# Fitting an antibody to a BamE domain protein

A lone tryptophan lies among the strands of this binding site, on a surface rich in glutamate and aspartate. It belongs to an outer membrane protein assembly factor BamE domain-containing protein from Gammaproteobacteria, and the binder is an antibody Fv. Every complex here is a model, and every outcome is computed rather than measured.

Target sequence: MNIYPKVGIDNIQLGMNRRQVTDILGEPLEINTEKGDVEWVYTQNLELSFQREDLYLLGVITIGCKSARLYSKRIIGCNEGELTNIFPFLSLEDDFEEFGKDYVSQEKELSVWVTDGNVTNVSIFPEYDSTGEIPIWPKLSTVQI

Starting design: VH: EVKLLESGPGLVQPSQTLSLTCTVSGFGAYRITVSWVRQPPGKGLEWIAAIYYSGETEYNSALKSRLSINRDTSKSQVFLKMNSLQTEDTAIYFCTRKNLHGKLPYWGPGTMVTVSS VL: DIQMTQSPPSLSASLGDKVTITCQASQDIKNNLAWYQQKPGKAPRQLIRYASRLALGTPSRFSGSGSGRDFSFSISNVASEDIASYYCLQSSGEDTFGAGTKLEIK

A model of the two together, with the target as the first chain:
Amino acid sequence: MNIYPKVGIDNIQLGMNRRQVTDILGEPLEINTEKGDVEWVYTQNLELSFQREDLYLLGVITIGCKSARLYSKRIIGCNEGELTNIFPFLSLEDDFEEFGKDYVSQEKELSVWVTDGNVTNVSIFPEYDSTGEIPIWPKLSTVQI
Amino acid sequence: EVKLLESGPGLVQPSQTLSLTCTVSGFGAYRITVSWVRQPPGKGLEWIAAIYYSGETEYNSALKSRLSINRDTSKSQVFLKMNSLQTEDTAIYFCTRKNLHGKLPYWGPGTMVTVSS
Amino acid sequence: DIQMTQSPPSLSASLGDKVTITCQASQDIKNNLAWYQQKPGKAPRQLIRYASRLALGTPSRFSGSGSGRDFSFSISNVASEDIASYYCLQSSGEDTFGAGTKLEIK
Repeated sequence: MNIYPKVGIDNIQLGMNRRQVTDILGEPLEINTEKGDVEWVYTQNLELSFQREDLYLLGVITIGCKSARLYSKRIIGCNEGELTNIFPFLSLEDDFEEFGKDYVSQEKELSVWVTDGNVTNVSIFPEYDSTGEIPIWPKLSTVQI
Repeated sequence: EVKLLESGPGLVQPSQTLSLTCTVSGFGAYRITVSWVRQPPGKGLEWIAAIYYSGETEYNSALKSRLSINRDTSKSQVFLKMNSLQTEDTAIYFCTRKNLHGKLPYWGPGTMVTVSS
Repeated sequence: DIQMTQSPPSLSASLGDKVTITCQASQDIKNNLAWYQQKPGKAPRQLIRYASRLALGTPSRFSGSGSGRDFSFSISNVASEDIASYYCLQSSGEDTFGAGTKLEIK
């Protein structure tokens, strides 16, 4: 599985609607809701977020799959001590002590979660406009309309 | 580092207007939903209001006529106003938000508001 | 409006016990329920989301179950650091907390 910051993973792109996603991945294993926002859970620790205010367009992709690659390098299971050497665009954003740490790149709209000294998840987001409020969705292929 | 910080007047008199500020920092501080939650001393949690990253607002239906929530996105601040304060409005007021990837909500430390004549 | 009935209001447990707290919603909220822990003098902390999914970093001795209207939260092997108040939160409609459960250790 390849992670493309601000764009998506392999065949799944940020800005897809739920039907476009099911046409590619099939039905999710779990559907979770909170305040009308929707999260889909797939196998291999893949989570997709569709927020009501984005008209349920795919706004966050969270990846925990050990085979995942970011810029051709494995990232899930990466040791925290090597993380910023391998991915120099990441910096520590938050330390939640026993809950873990959040490393981010604002430029790449990327968040990397570290638990017990190892990367457990990567989340990708769309580019946002100059106010930081409105997603600039990547262009979808004609197949994905 | 503190990612949300509430500030307010501390002591206010009945019938006055409460004004609270939540200052948000960190990654994605512009595109967030912020909620206000209060807790009277020795009592439970009560959700009050939210402002969504789109600017849409939502209010506790029992309190709605006394509340307004707005924001200044250039300063990453959210403002809560509550009119016609009563002694029952005495509580710790928290602001809270999810980070963009939803892994853990951030909570401020809270600010105590005492409504007393 | 959705009402949340949380019980019991208080619990007393010994170290190593299993305890269970319940919340009942007045209508179907699917799995749109979270569990929060609040230690004295602190802000609440989310332990469980979507009824049964552990928040990141939540110890595995915590668990949640249920869907629809009836929900349970359990602590296996209760430890002294688990002294806190616990709240359910539904977000299917207007956010509504349960009344809370105060856990004490004997």

Binder residues carry VH or VL and are numbered sequentially along each chain. Residues without a chain label are the target's. Each round mutates the running best and is compared with it.

## The heavy-chain loops and their neighbors

Round 1: what does VH Y53F + VH L100V do? The tyrosine rests against E53 and hydrogen-bonds to D54, while the leucine contacts F125.

Result: a predicted gain, and both mutations are kept. The phenylalanine retains E53 but lacks the hydroxyl for D54, and the valine only brushes Q51 and V60. VH H101 also sheds contacts, so the contacts do not explain the improvement.

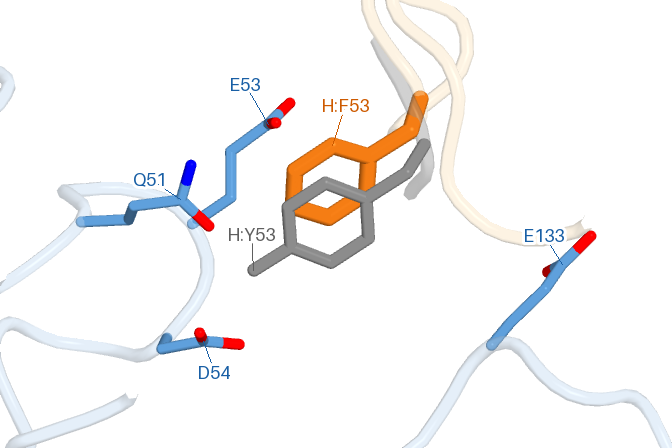
VH Y53F near E53 and D54, with the old side chain gray, the new one orange and target residues blue. Only one of the repeated predictions is pictured each time, with dashes for its possible hydrogen bonds; the text counts only contacts that most of the models share.

Round 2: how does VH R31H + VL G93E + VL E94N fare? The arginine forms a salt bridge with D54 and hydrogen bonds with Y128 and E133. The glycine's backbone bonds to K35, which the glutamate grazes.

Result: this variant is expected to be a weaker binder and is dropped. Histidine offers D54 only a hydrogen bond, and the backbone bond to K35 shifts to VL N94. Losing arginine's charge may matter, though no mutation is tested alone.

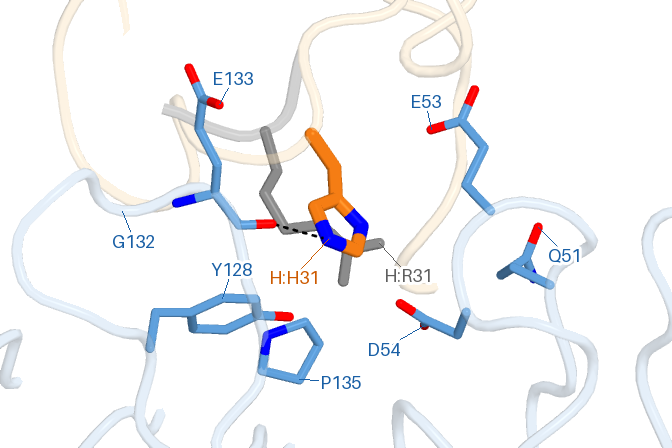
VH R31H beside D54, Y128, E133 and P135.

Round 3: what about VH H101N, where the histidine leans on F125?

Result: predicted to be neutral, so the running best stands. Asparagine also meets F125, suggesting that this contact needs no ring.

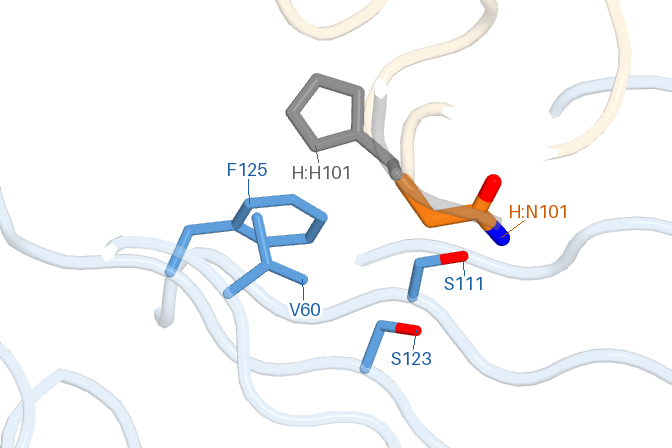
VH H101N with V60, S111, S123 and F125.

## Across the target's strands

Round 4: what follows from VH Y106W + VL R49V + VL Y50P? VH Y106 lies against D94 and F96, VL R49 pairs with E39, and VL Y50 covers N32 and E39.

Result: a predicted loss, and nothing is kept. Tryptophan preserves the packing and bonds to D94, but valine makes no lasting contact and proline reaches only N32. The lost grip on E39 is a plausible cause.

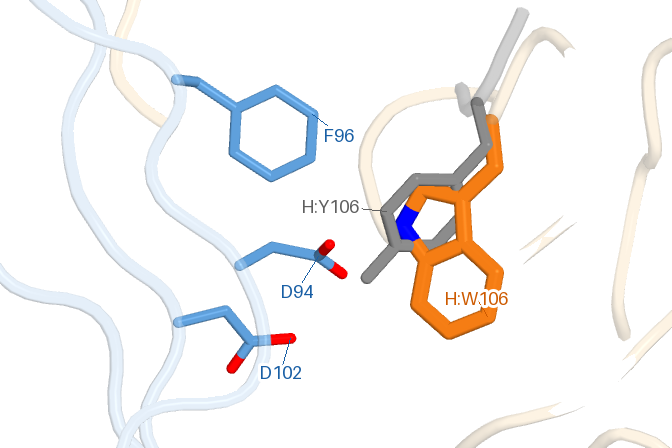
VH Y106W next to D94, F96 and D102.

Round 5: how does VH F27L + VL R53Y compare? The phenylalanine spans E93, V104, Q106, E109 and F125. The arginine forms salt bridges with E30 and E47 and touches V41.

Result: the pair is predicted to be deleterious and is discarded. Leucine retains only E93. Tyrosine bonds to E30 and touches N32 and V41, but cannot form salt bridges. Reduced packing, lost charge or both could be responsible.

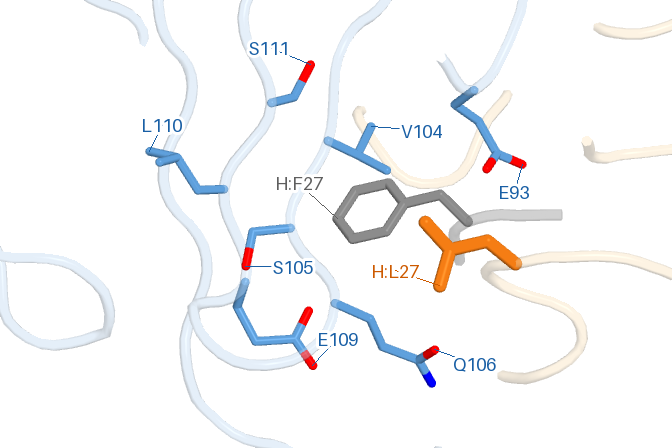
VH F27L among E93, V104, Q106 and E109.

## The site's lysine

Round 6: what happens with VL D95N, at an aspartate that forms a salt bridge with K35?

Result: the design is expected to be a stronger binder and becomes the running best. Asparagine holds K35 through a hydrogen bond, while elsewhere VH H101 gains Y128 and VH F53 gains E133. A neutral amide may suit this spot because it engages the lysine without bringing negative charge toward an acidic surface.

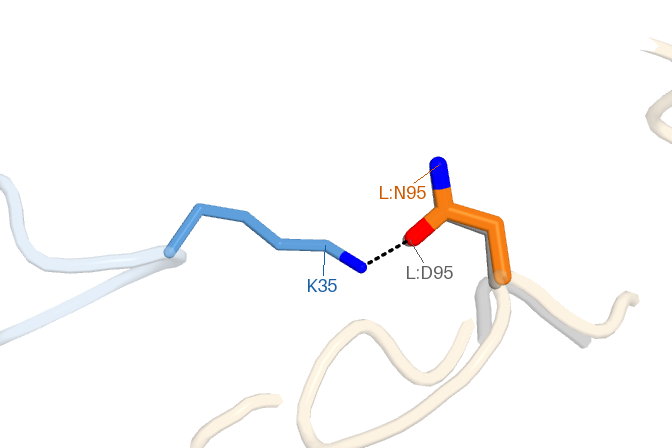
VL D95N facing K35.

## CDR-H3 and the aromatic patch

Round 7: what comes of VH Y30K + VH H101N + VH L104N? The tyrosine bonds to E109 and touches Y128 and G132. The histidine contacts F125 and Y128, and the leucine meets W113.

Result: no predicted change, and the running best stays. Lysine keeps the tyrosine's packing and forms a salt bridge with E109. VH N101 makes only glancing contacts, while VH N104 still reaches W113. The new contacts may roughly replace the old.

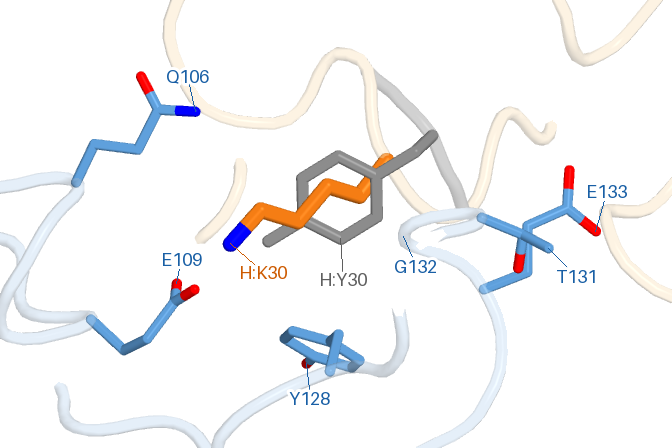
VH Y30K near E109, Y128 and G132.

Round 8: what does VH S54T + VH G102T + VH P105E bring? The serine grazes E53, the glycine skims V60 and F125, and the proline has no lasting target contact.

Result: the trio is predicted to be beneficial and is carried forward. VH T54 still grazes E53, VH T102 brushes D102 and S111, and VH E105 finds no steady partner. Elsewhere, VH V2 gains backbone bonds to E93 and D94 as VH K3 loses contacts there, and VH R31 bonds to Q51. The direct contacts explain little, so the effect may come through loop shape.

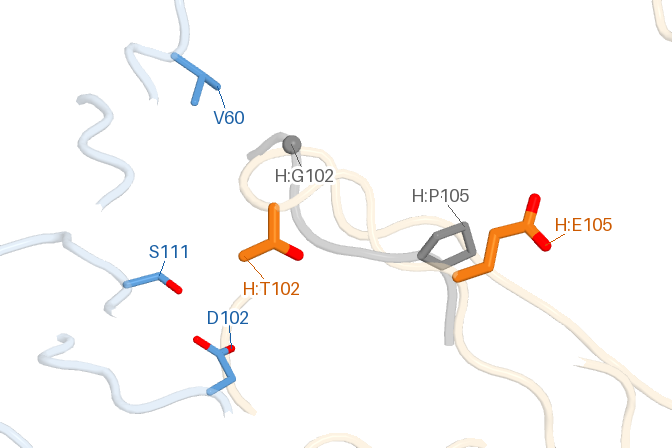
VH G102T + VH P105E with V60, D102 and S111.

Round 9: how does VH L104N behave alone? The leucine now sits against F96 and W113.

Result: predicted to be neutral, so leucine remains. Asparagine keeps F96, gives up W113 and hydrogen-bonds to D102, apparently an even trade.

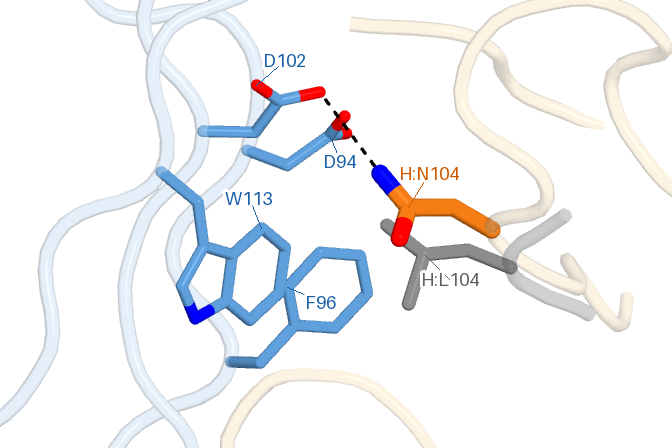
VH L104N between F96, D102 and W113.

## Around the target's loops and acidic strands

Round 10: what is the effect of VH Y30A + VH T102N + VL S91P? The tyrosine covers Y128 and G132, the threonine brushes D102 and S111, and the serine hydrogen-bonds to E34.

Result: a predicted loss, so the set is dropped. Asparagine gains a bond to D102, but alanine no longer reaches Y128, and proline touches E34 without bonding to it. Either missing interaction could contribute.

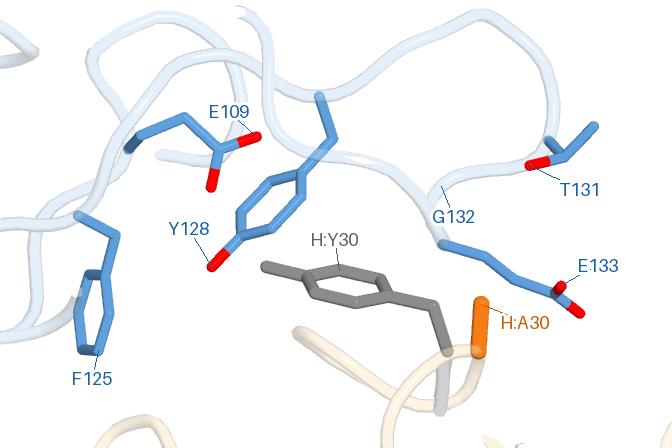
VH Y30A beside Y128 and G132.

Round 11: where does VH F53S + VL Y50G lead? The phenylalanine rests on E53, and the tyrosine spreads over N32, T33, E34 and E39.

Result: the variant is expected to be a weaker binder and is set aside. Serine hydrogen-bonds to E53, while glycine keeps none of the tyrosine's contacts. As in round 4, losing the VL Y50 ring is a likely factor, although neither round isolates it.

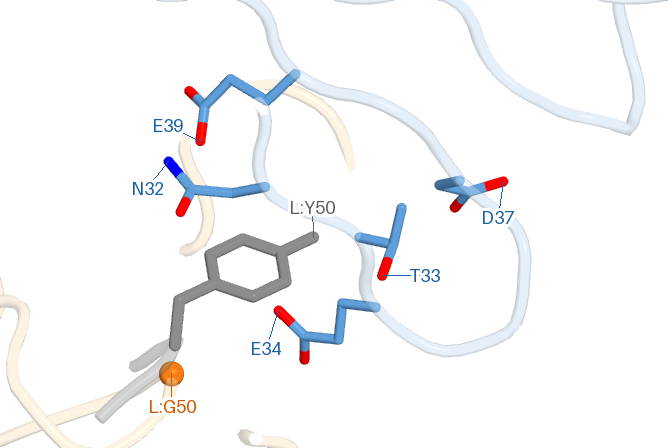
VL Y50G with N32, T33, E34 and E39.

## Beside F125 and Y128

Round 12: what does VH I32V + VH H101N do? The isoleucine has no steady target partner. The histidine contacts V60, F125 and Y128, hydrogen-bonding to the last.

Result: neither a predicted gain nor a loss, and the running best holds. Valine also stays off the target. Asparagine keeps V60, F125 and the bond to Y128, probably covering histidine's role.

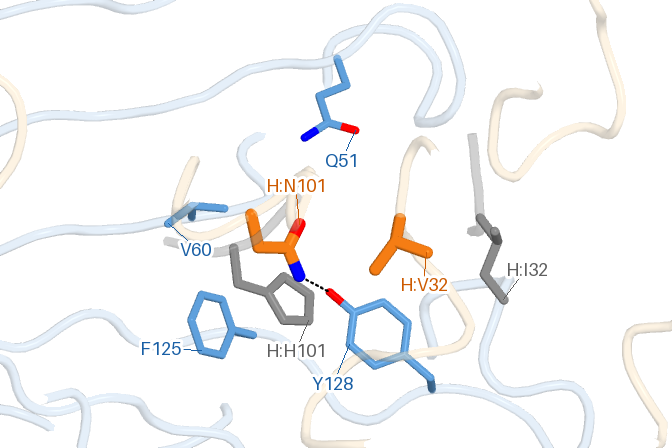
VH I32V + VH H101N with Q51, V60, F125 and Y128.

Round 13: how about VH Y30K + VL S92Y? The tyrosine touches Y128 and G132, while the serine makes no lasting contact.

Result: the pair is predicted to be neutral and is not adopted. Lysine again pairs with E109 and lies along Y128, so its long side chain may stand in for the ring. VL Y92 finds no steady partner.

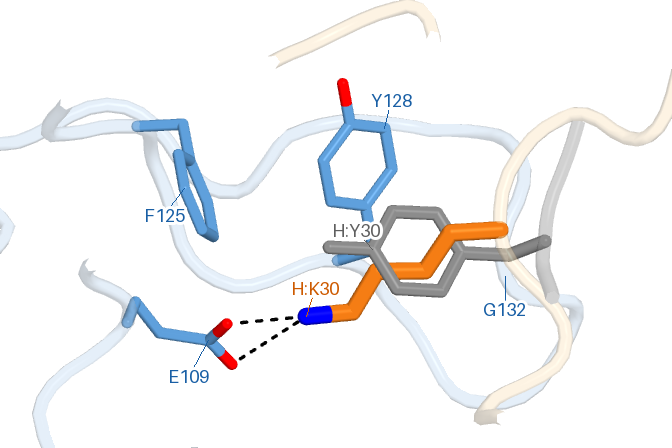
VH Y30K among E109, F125, Y128 and G132.

Round 14: what happens with VH H101N + VL S91T? The histidine sits against V60, F125 and Y128, and the serine bonds to E34.

Result: no predicted change, and neither is kept. Asparagine behaves as in round 12. Threonine preserves the bond to E34 that proline lost, consistent with a useful hydroxyl here.

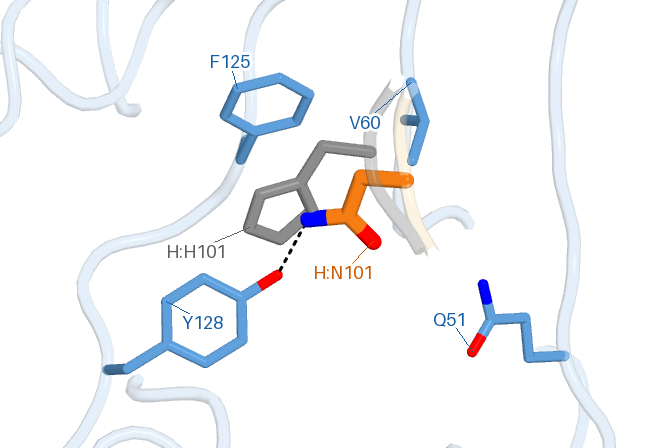
VH H101N near Q51, V60, F125 and Y128.

Round 15: what does VH H101N do alone in this background, where histidine touches V60 and F125 and bonds to Y128?

Result: predicted to be neutral, and histidine stays. Asparagine reproduces those interactions, suggesting that either polar side chain fits.

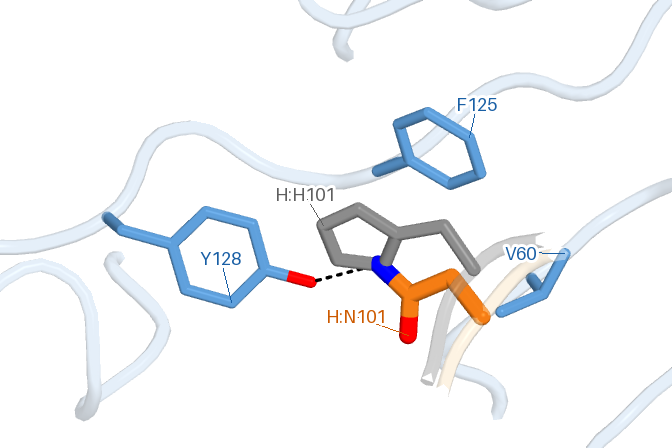
VH H101N against V60, F125 and Y128.

## What this target wants

The overall best comes from round 8 and carries VH Y53F + VH S54T + VH L100V + VH G102T + VH P105E + VL D95N. It is expected to be a far stronger binder than the start, and its interface is modeled with confidence.

Final design: VH: EVKLLESGPGLVQPSQTLSLTCTVSGFGAYRITVSWVRQPPGKGLEWIAAIYFTGETEYNSALKSRLSINRDTSKSQVFLKMNSLQTEDTAIYFCTRKNVHTKLEYWGPGTMVTVSS VL: DIQMTQSPPSLSASLGDKVTITCQASQDIKNNLAWYQQKPGKAPRQLIRYASRLALGTPSRFSGSGSGRDFSFSISNVASEDIASYYCLQSSGENTFGAGTKLEIK

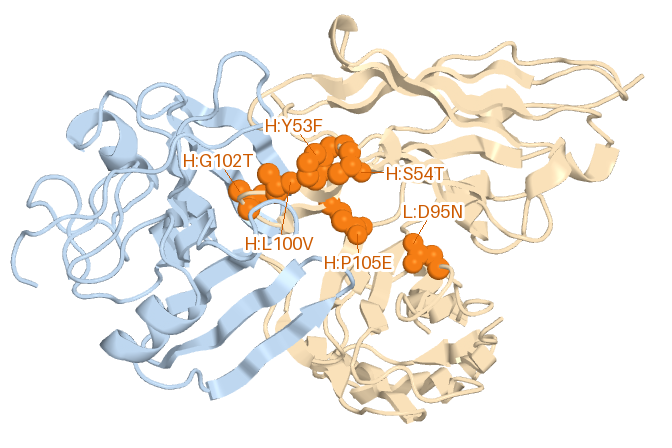
The final complex, with the target pale blue, the binder pale orange and side chains that differ from the start as orange spheres.

The predictions favor positive charge facing the target's acids: VH R31 at D54, and VL R49 and VL R53 across E30, E39 and E47. They also favor broad aromatic packing, with VH F27 near V104 and F125 and VL Y50 over N32 and E39. Replacing any of these is best avoided, though each predicted loss involved other mutations too.

Opposite K35, neutral asparagine is preferred to aspartate at VL 95, the only predicted gain traced to one mutation. The retained VH mutations are favored as groups, for reasons the contacts leave unclear.

Other positions allow a choice in the models: tyrosine or lysine at VH 30, histidine or asparagine at VH 101, leucine or asparagine at VH 104, and serine or threonine at VL 91. Within that freedom, the predictions lean toward keeping VH 30 long enough to reach Y128 and VL 91 able to hydrogen-bond to E34.